Student: A tyrosine sits in a loop at the binding site of our target, a stress response regulator gls24 homolog from Lactobacillaceae.

The target sequence is: MAEAMTKKELVFDNDVLEKIAGKTAQEVDGVLELKGGLFDNISNQMGVNKPEQGVSADIDEDKKTVELELDGTLEYGKDANDIFDKITRKITAAVRSMTGYTVTSIKLHVKDLLTAEEWRDQTKTDKKK

The starting minibinder, 63 residues long, is: MPRREGFYLVLYPDADGRPRRTIEPDPDPDIVRRDLARLARMARENPDQRSLYEDYRRAVEAQ

Here is the predicted structure of the unmutated complex.
């Protein structure tokens, strides 16, 4: 009984943790996008890009911990420290709740700061008429 | 993980286990100049953003 329990443990792949973190971060007001296949290459073949790109997880299985890096664009003029605080709290809670893993660090790479209007203009190219 | 242009907002637990927030500038000095100018402009236009600019500038000076 105990030996079977010690050989059975929940192990989560990096992709699972990356998906949780990415979906959670995008819920925070002021996060315009996480970098991924959405803007990298629209000509990609079906199913090539992962939807949660822009997030990288580094798992320590011995400690059941994870270090996360996110790559994204934040809204210009919003309080980036407040945005990051919300991201870190929500991600830490979601990962703990869904996987039991503890988030030990979060890095948010701020690629760009855009107003909501600038971001909309980048995502549509023919509405100027 | 390959480095990308821009800066990082980073959260680590400190020795007491409490969250510590830092900023890590890009290692490329050309990108630092770009980001410093952008954050300085934002701080002038949006007073609520002065703390981000000040934190970034402090991090650059510490390196």
């Amino acid at each position: 009984m105990a030996e079977a329990m010690t050989k059975k443990e929940l192990v989560f792949d990096n992709d699972v943790l990356e998906k949780i973190a990415g979906k959670t971060a995008q819920e925070v007001d002021g996060v315009l996008e996480l970098k991924g296949g959405l803007f990298d290459n629209i000509s990609n073949q079906m199913g090539v890009n992962k939807p949660e790109q822009g997030v990288s997880a580094d798992i320590d299985e011995d400690k059941k911990t994870v270090e996360l890096e996110l790559d994204g664009t934040l809204e210009y003029g919003k309080d980036a420290n407040d945005i990051f605080d919300k991201i870190t709290r929500k991600i830490t809670a979601a990962v703990r709740s869904m996987t039991g893993y503890t988030v030990t660090s979060i890095k948010l790479h701020v690629k760009d700061l855009l107003t909501a209007e600038e971001w909309r203009d980048q995502t549509k190219t023919d509405k100027k008429k | 993980m390959p480095r990308r242009e821009g800066f990082y907002l980073v959260l680590y637990p400190d020795a007491d286990g409490r969250p510590r927030r830092t900023i890590e500038p890009d290692p490329d000095p050309d990108i630092v100049r770009r980001d410093l100018a952008r954050l300085a402009r934002m701080a002038r236009e949006n007073p609520d953003q002065r703390s981000l600019y000040e934190d970034y500038r402090r991090a650059v000076e510490a390196q």

How do they meet?

Tutor: All structures and binding effects here come from computer prediction, not from laboratory measurement. That tyrosine is target Y76, contacted by binder M42 and E45. The binder's first strand pairs with the target strand running from S105 to V110, while binder L9 and L11 lie against F84 on a target helix.

Student: How does predicted affinity change with E5L?

Tutor: Predicted affinity rises, and the mutation is kept. In this binder loop, glutamate makes a backbone hydrogen bond to target H109. Leucine instead rests against target V110 and L113 and pairs its backbone with K111, suggesting that a nonpolar side chain suits this patch. Elsewhere, binder Q49 and D55 gain hydrogen bonds, while R4 loses its salt bridge to target D71 and its hold on H109.

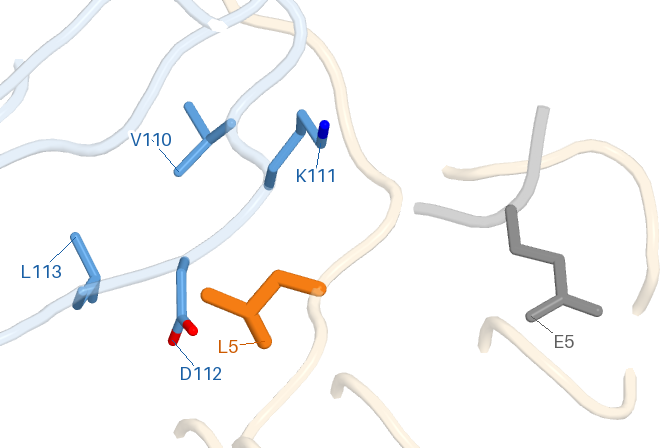
E5L near target V110, K111, D112 and L113, with the old binder laid onto the new pose, the old side chain gray, the new one orange and target residues blue. In every panel, a dashed line is a polar contact in that particular model; the text goes by what most predictions agree on, which may be fewer bonds.

Student: Does M42W strengthen binding?

Tutor: No, predicted binding gets weaker, so M42 stays. Both side chains reach from the binder's first helix to target Y76 and L113, and tryptophan adds a backbone hydrogen bond to Y76. However, binder R21 loses contact with target N81. The bulky ring may shift the fit.

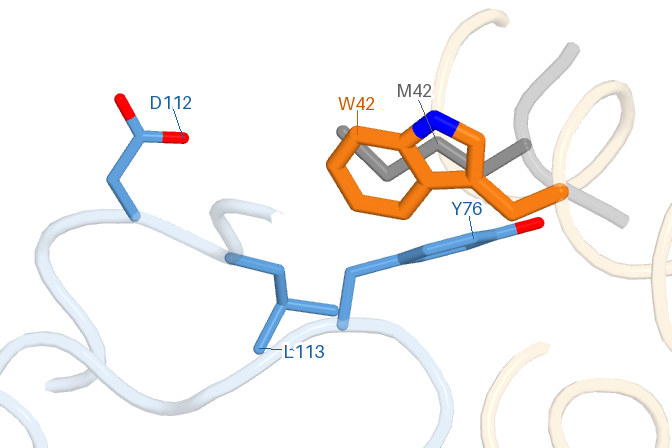
M42W beside target Y76, D112 and L113.

Student: Does the E24Y variant hold onto the target as well as the best design so far?

Tutor: No, it is predicted to hold on less well and is dropped. E24, on the binder's second strand, forms a salt bridge with target K107. Tyrosine lacks the charge for that, which may matter, but the variant cannot be placed reliably enough to tell.

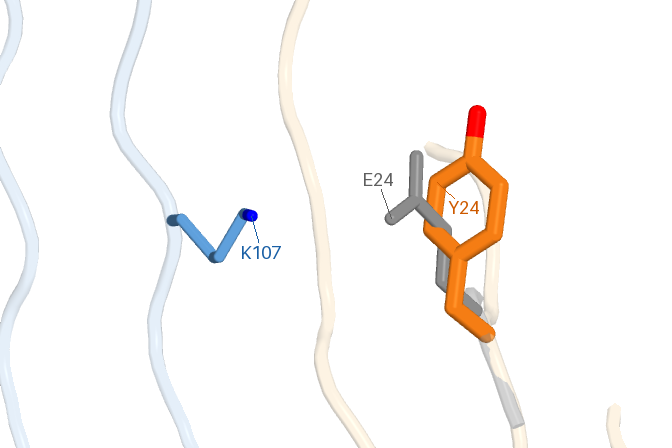
E24Y with target K107.

Student: Does Q49F make the binder stick better?

Tutor: No, it makes predicted binding far worse, so Q49 remains. From the binder's second helix, glutamine lies against target Y76 and G77 and hydrogen bonds to the G77 backbone. A phenylalanine side chain cannot supply that bond. This is a plausible cause, though the variant's position on the target is uncertain.

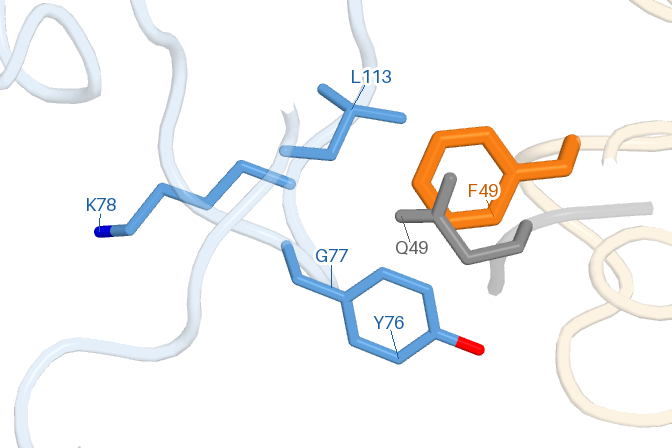
Q49F with target Y76, G77, K78 and L113.

Student: Help me understand how E45F affects recognition of the target.

Tutor: Predicted recognition suffers, and E45 is retained. This glutamate in the binder's first helix hydrogen bonds to target Y76, whereas phenylalanine only grazes it. Binder Q49 also loses its bond to target G77. Here the tyrosine seems better served by a polar partner than by another ring.

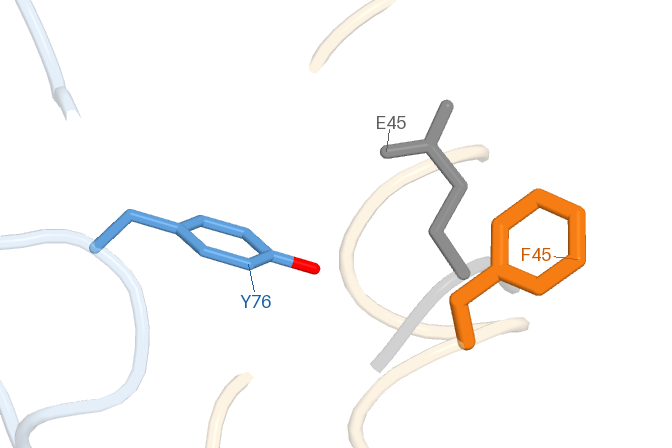
E45F beside target Y76.

Student: Suppose someone swaps in G6A and F7Y. Is that an upgrade?

Tutor: No, a large predicted downgrade, and neither is kept. Binder G6, in the loop before the first strand, brushes target H109 and V110, while F7 leans on V110 and pairs with its backbone. The variant has no dependable binding geometry. The added methyl could restrict the loop, or the added hydroxyl could suit its surroundings poorly, but this round cannot separate them.

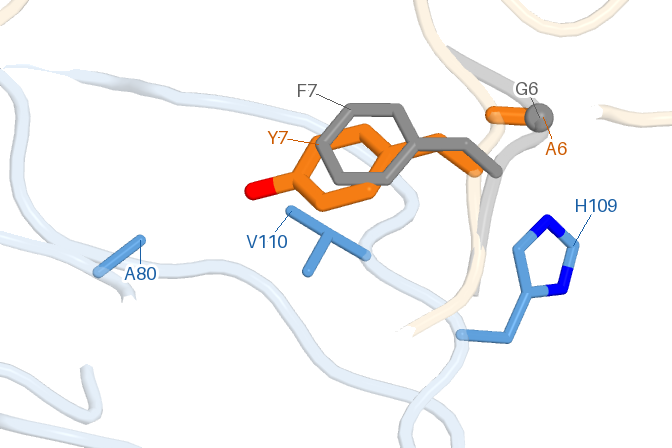
G6A and F7Y with target A80, H109 and V110.

Student: What happens to predicted affinity with G6L and D55S?

Tutor: Predicted affinity falls, so both are set aside. Leucine makes fuller contact with target H109 than glycine does, and serine in the binder's second helix keeps aspartate's hydrogen bond to target N81. Binder R38 gains a bond to the target L113 backbone, but binder E45 loses its bond to target Y76. That loss may contribute, though neither mutation can be singled out.

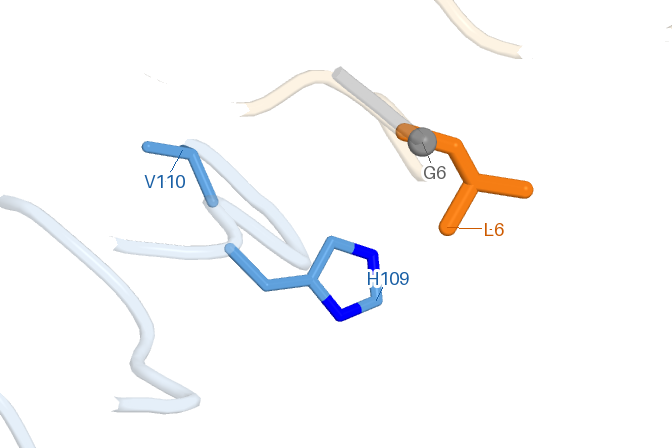
G6L beside target H109 and V110.

Student: Does Y8L strengthen binding?

Tutor: No, modelled binding gets weaker, and the mutation is not adopted in this round. Tyrosine on the binder's first strand lies across target K107 and H109. Leucine keeps only H109, and binder E24 loses its salt bridge to K107. Reduced contact with that lysine may be the cost in this design.

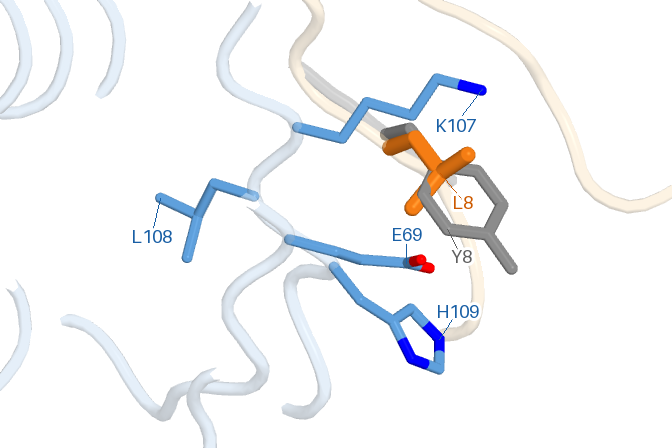
Y8L with target E69, K107, L108 and H109.

Student: With Y8F and E24D, does the binder hold on as well as before?

Tutor: No, it is expected to hold on far less well, so both are discarded. Both original residues contact target K107, and the pair removes a hydroxyl from one and shortens the other. Even conservative changes might add up around a shared partner, but there is no trustworthy arrangement to check that against.

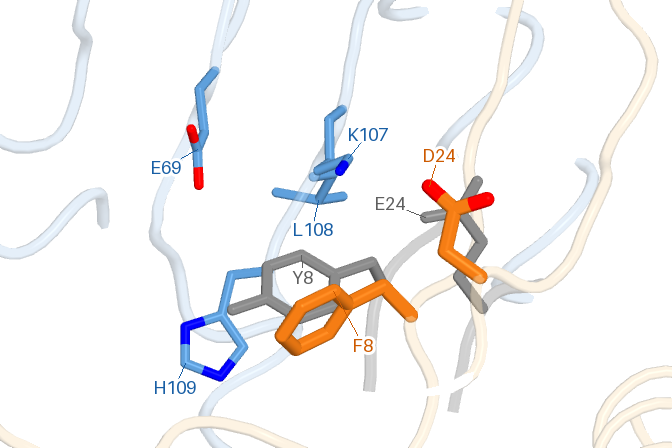
Y8F and E24D laid onto the earlier design's pose, with target E69, K107, L108 and H109.

Student: Do Y8W and D30A make the binder stick better?

Tutor: Yes, they improve predicted binding, and both carry forward. Tryptophan covers target K107 and H109 as tyrosine does. Position 30, in the binder's first helix, has no stable target contact before or after, and binder R21 loses touch with target N81. The contacts do not explain the gain or show which mutation supplies it.

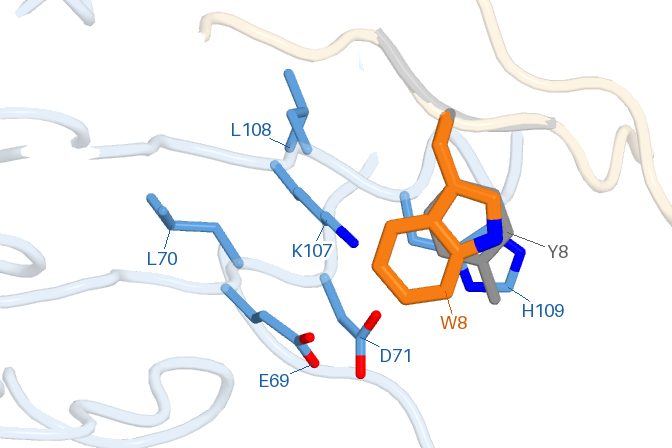
Y8W with target E69, L70, D71, K107, L108 and H109.

Student: What does L11P do to recognition?

Tutor: Computed recognition suffers, so L11 stays. This leucine in the binder's first strand nestles against target F84 and T88 and pairs its backbone with I106. Proline retains only the F84 contact, and neighbouring binder Y12 loses target S105. Proline has no backbone amide hydrogen and fits strands poorly, which probably disturbs the pairing.

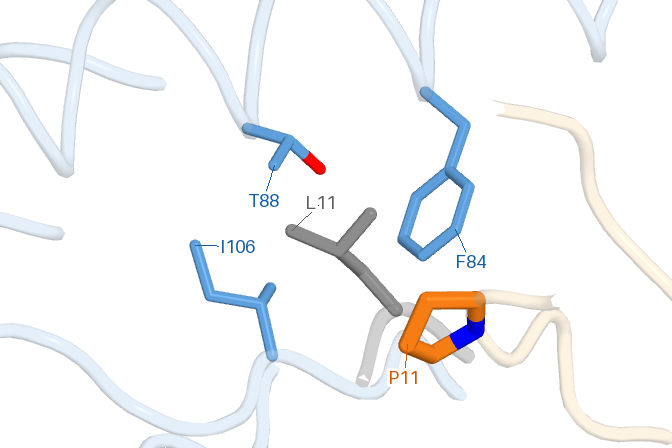
L11P with target F84, T88 and I106.

Student: Would swapping in D48A be an upgrade?

Tutor: Yes, a predicted upgrade, and it joins the best design so far. Aspartate in the binder's second helix hardly reaches target G77, whereas alanine settles against it, although binder W8 loses contact with target K107. Glycine leaves the target backbone exposed, so a small, uncharged neighbour may approach more comfortably.

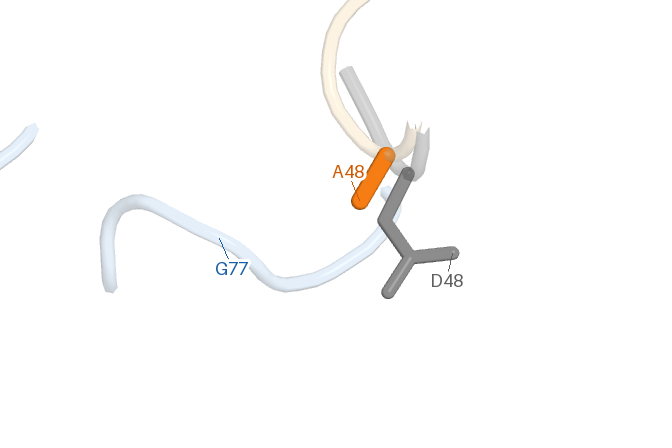
D48A beside target G77.

Student: Describe the change in predicted affinity from M1S.

Tutor: Predicted affinity rises, and S1 is kept. Methionine at the binder's amino terminus only skims target E118. Serine hydrogen bonds to target D112, so a small polar residue seems a better match for this acidic spot.

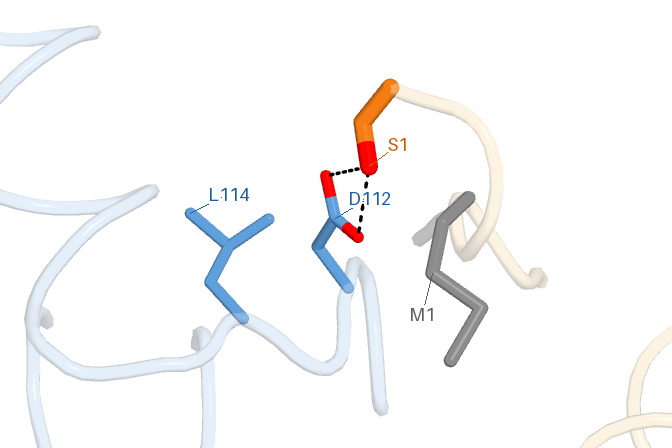
M1S near target D112 and L114, with the old binder laid onto the new pose.

Student: Does W8Q strengthen binding?

Tutor: No, predicted binding stays about the same, so W8 remains. Tryptophan here contacts target L108 and H109, while glutamine contacts K107 and H109. Binder S1 switches its hydrogen bond from target D112 to K111, and binder R3 trades contacts at target Y76 and L113 for ones at D71 and K111. These exchanges may cancel, and a ring at binder position 8 appears dispensable.

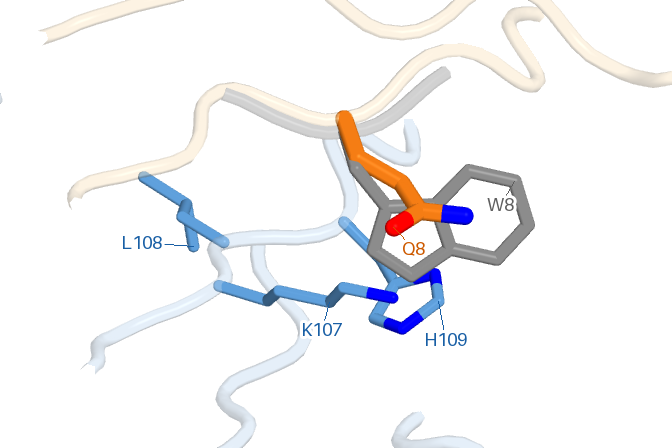
W8Q with target K107, L108 and H109.

Student: Does a variant with W8L and P13Y hold on as well as before?

Tutor: Yes, it is predicted to hold on even better, and both carry forward. Leucine contacts target K107 and H109 in place of tryptophan's L108 and H109. Farther along the binder strand, tyrosine keeps proline's contact with target T104 and adds a hydrogen bond between their backbones. Binder R21 gains a bond to target T88, while the salt bridge from binder E24 to target K107 is among the contacts lost. Longer strand pairing is an appealing explanation, since leucine alone fares worse than tyrosine at position 8 earlier, but P13Y is never tried alone.

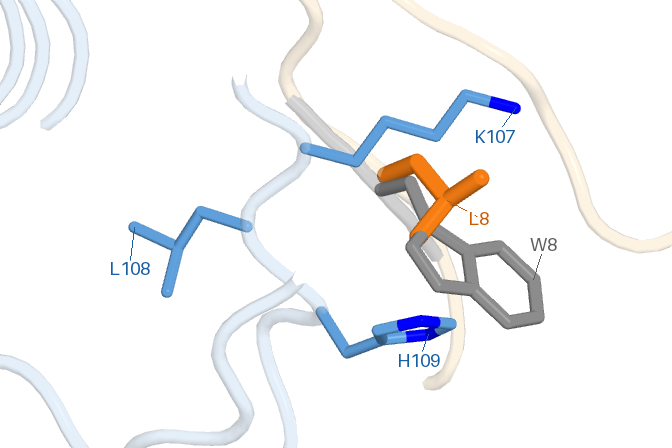
W8L with target K107, L108 and H109.

Student: Does F7R make the binder stick better?

Tutor: No, it makes predicted binding far worse, and F7 stays. Phenylalanine lies against target V110 and pairs with its backbone. Arginine scarcely meets V110, and the binder sits differently on the target. A charge is probably a poor match for this nonpolar spot.

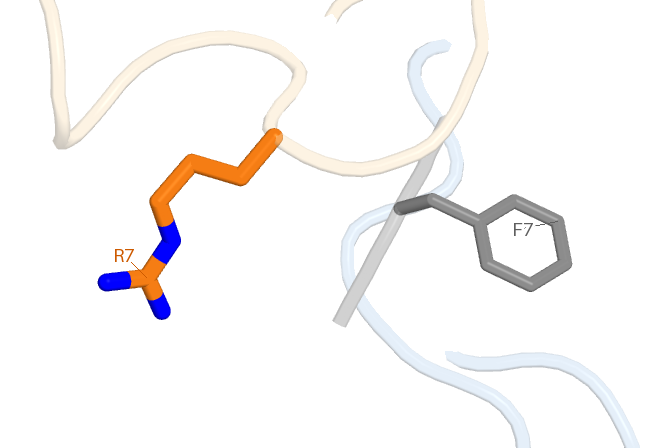
F7R with the old binder laid onto the new pose and no target residue close enough to be drawn.

Student: Which design comes out best overall?

Tutor: The one carrying M1S, E5L, Y8L, P13Y, D30A and D48A relative to the start. Its predicted binding is far better than the starting design's, and its interface is modelled with confidence.

Its sequence is: SPRRLGFLLVLYYDADGRPRRTIEPDPDPAIVRRDLARLARMARENPAQRSLYEDYRRAVEAQ

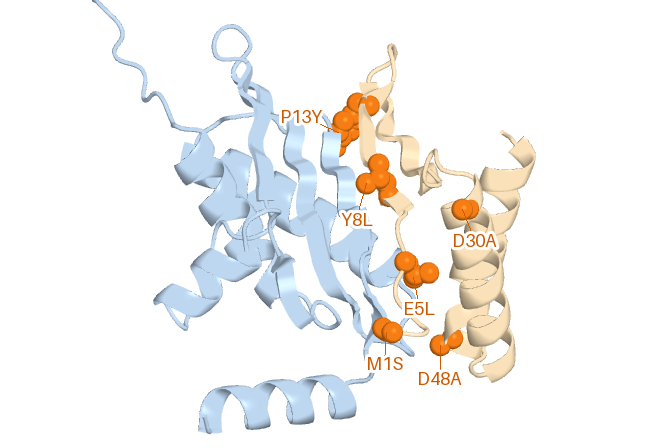
The whole final complex, with the target pale blue, the binder pale orange and side chains that differ from the start as orange spheres.

Student: So what does this target want from a binder?

Tutor: The predictions favor backbone pairing along target T104 to L113, supplied by binder positions 3, 5, 7, 9, 11 and 13. Nonpolar side chains accompany it: binder L5 and F7 against target V110, and binder L9 and L11 against target F84. Binder position 8 accepts several kinds of side chain, depending on the rest of the design.

Around target Y76 and G77, they favor flexible M42, hydrogen bonding E45 and Q49, and small A48 on the binder. Polar contacts complete the interface, with binder S1 meeting target D112, R21 meeting target D85, and D55 meeting target N81.

They disfavor large aromatic replacements at binder positions 42, 45 and 49, proline at 11, arginine at 7 and tyrosine at 24. Binder G6 and E24 are safest left alone, since every variant that changes either is predicted to bind less well, though G6 is only ever changed alongside another residue.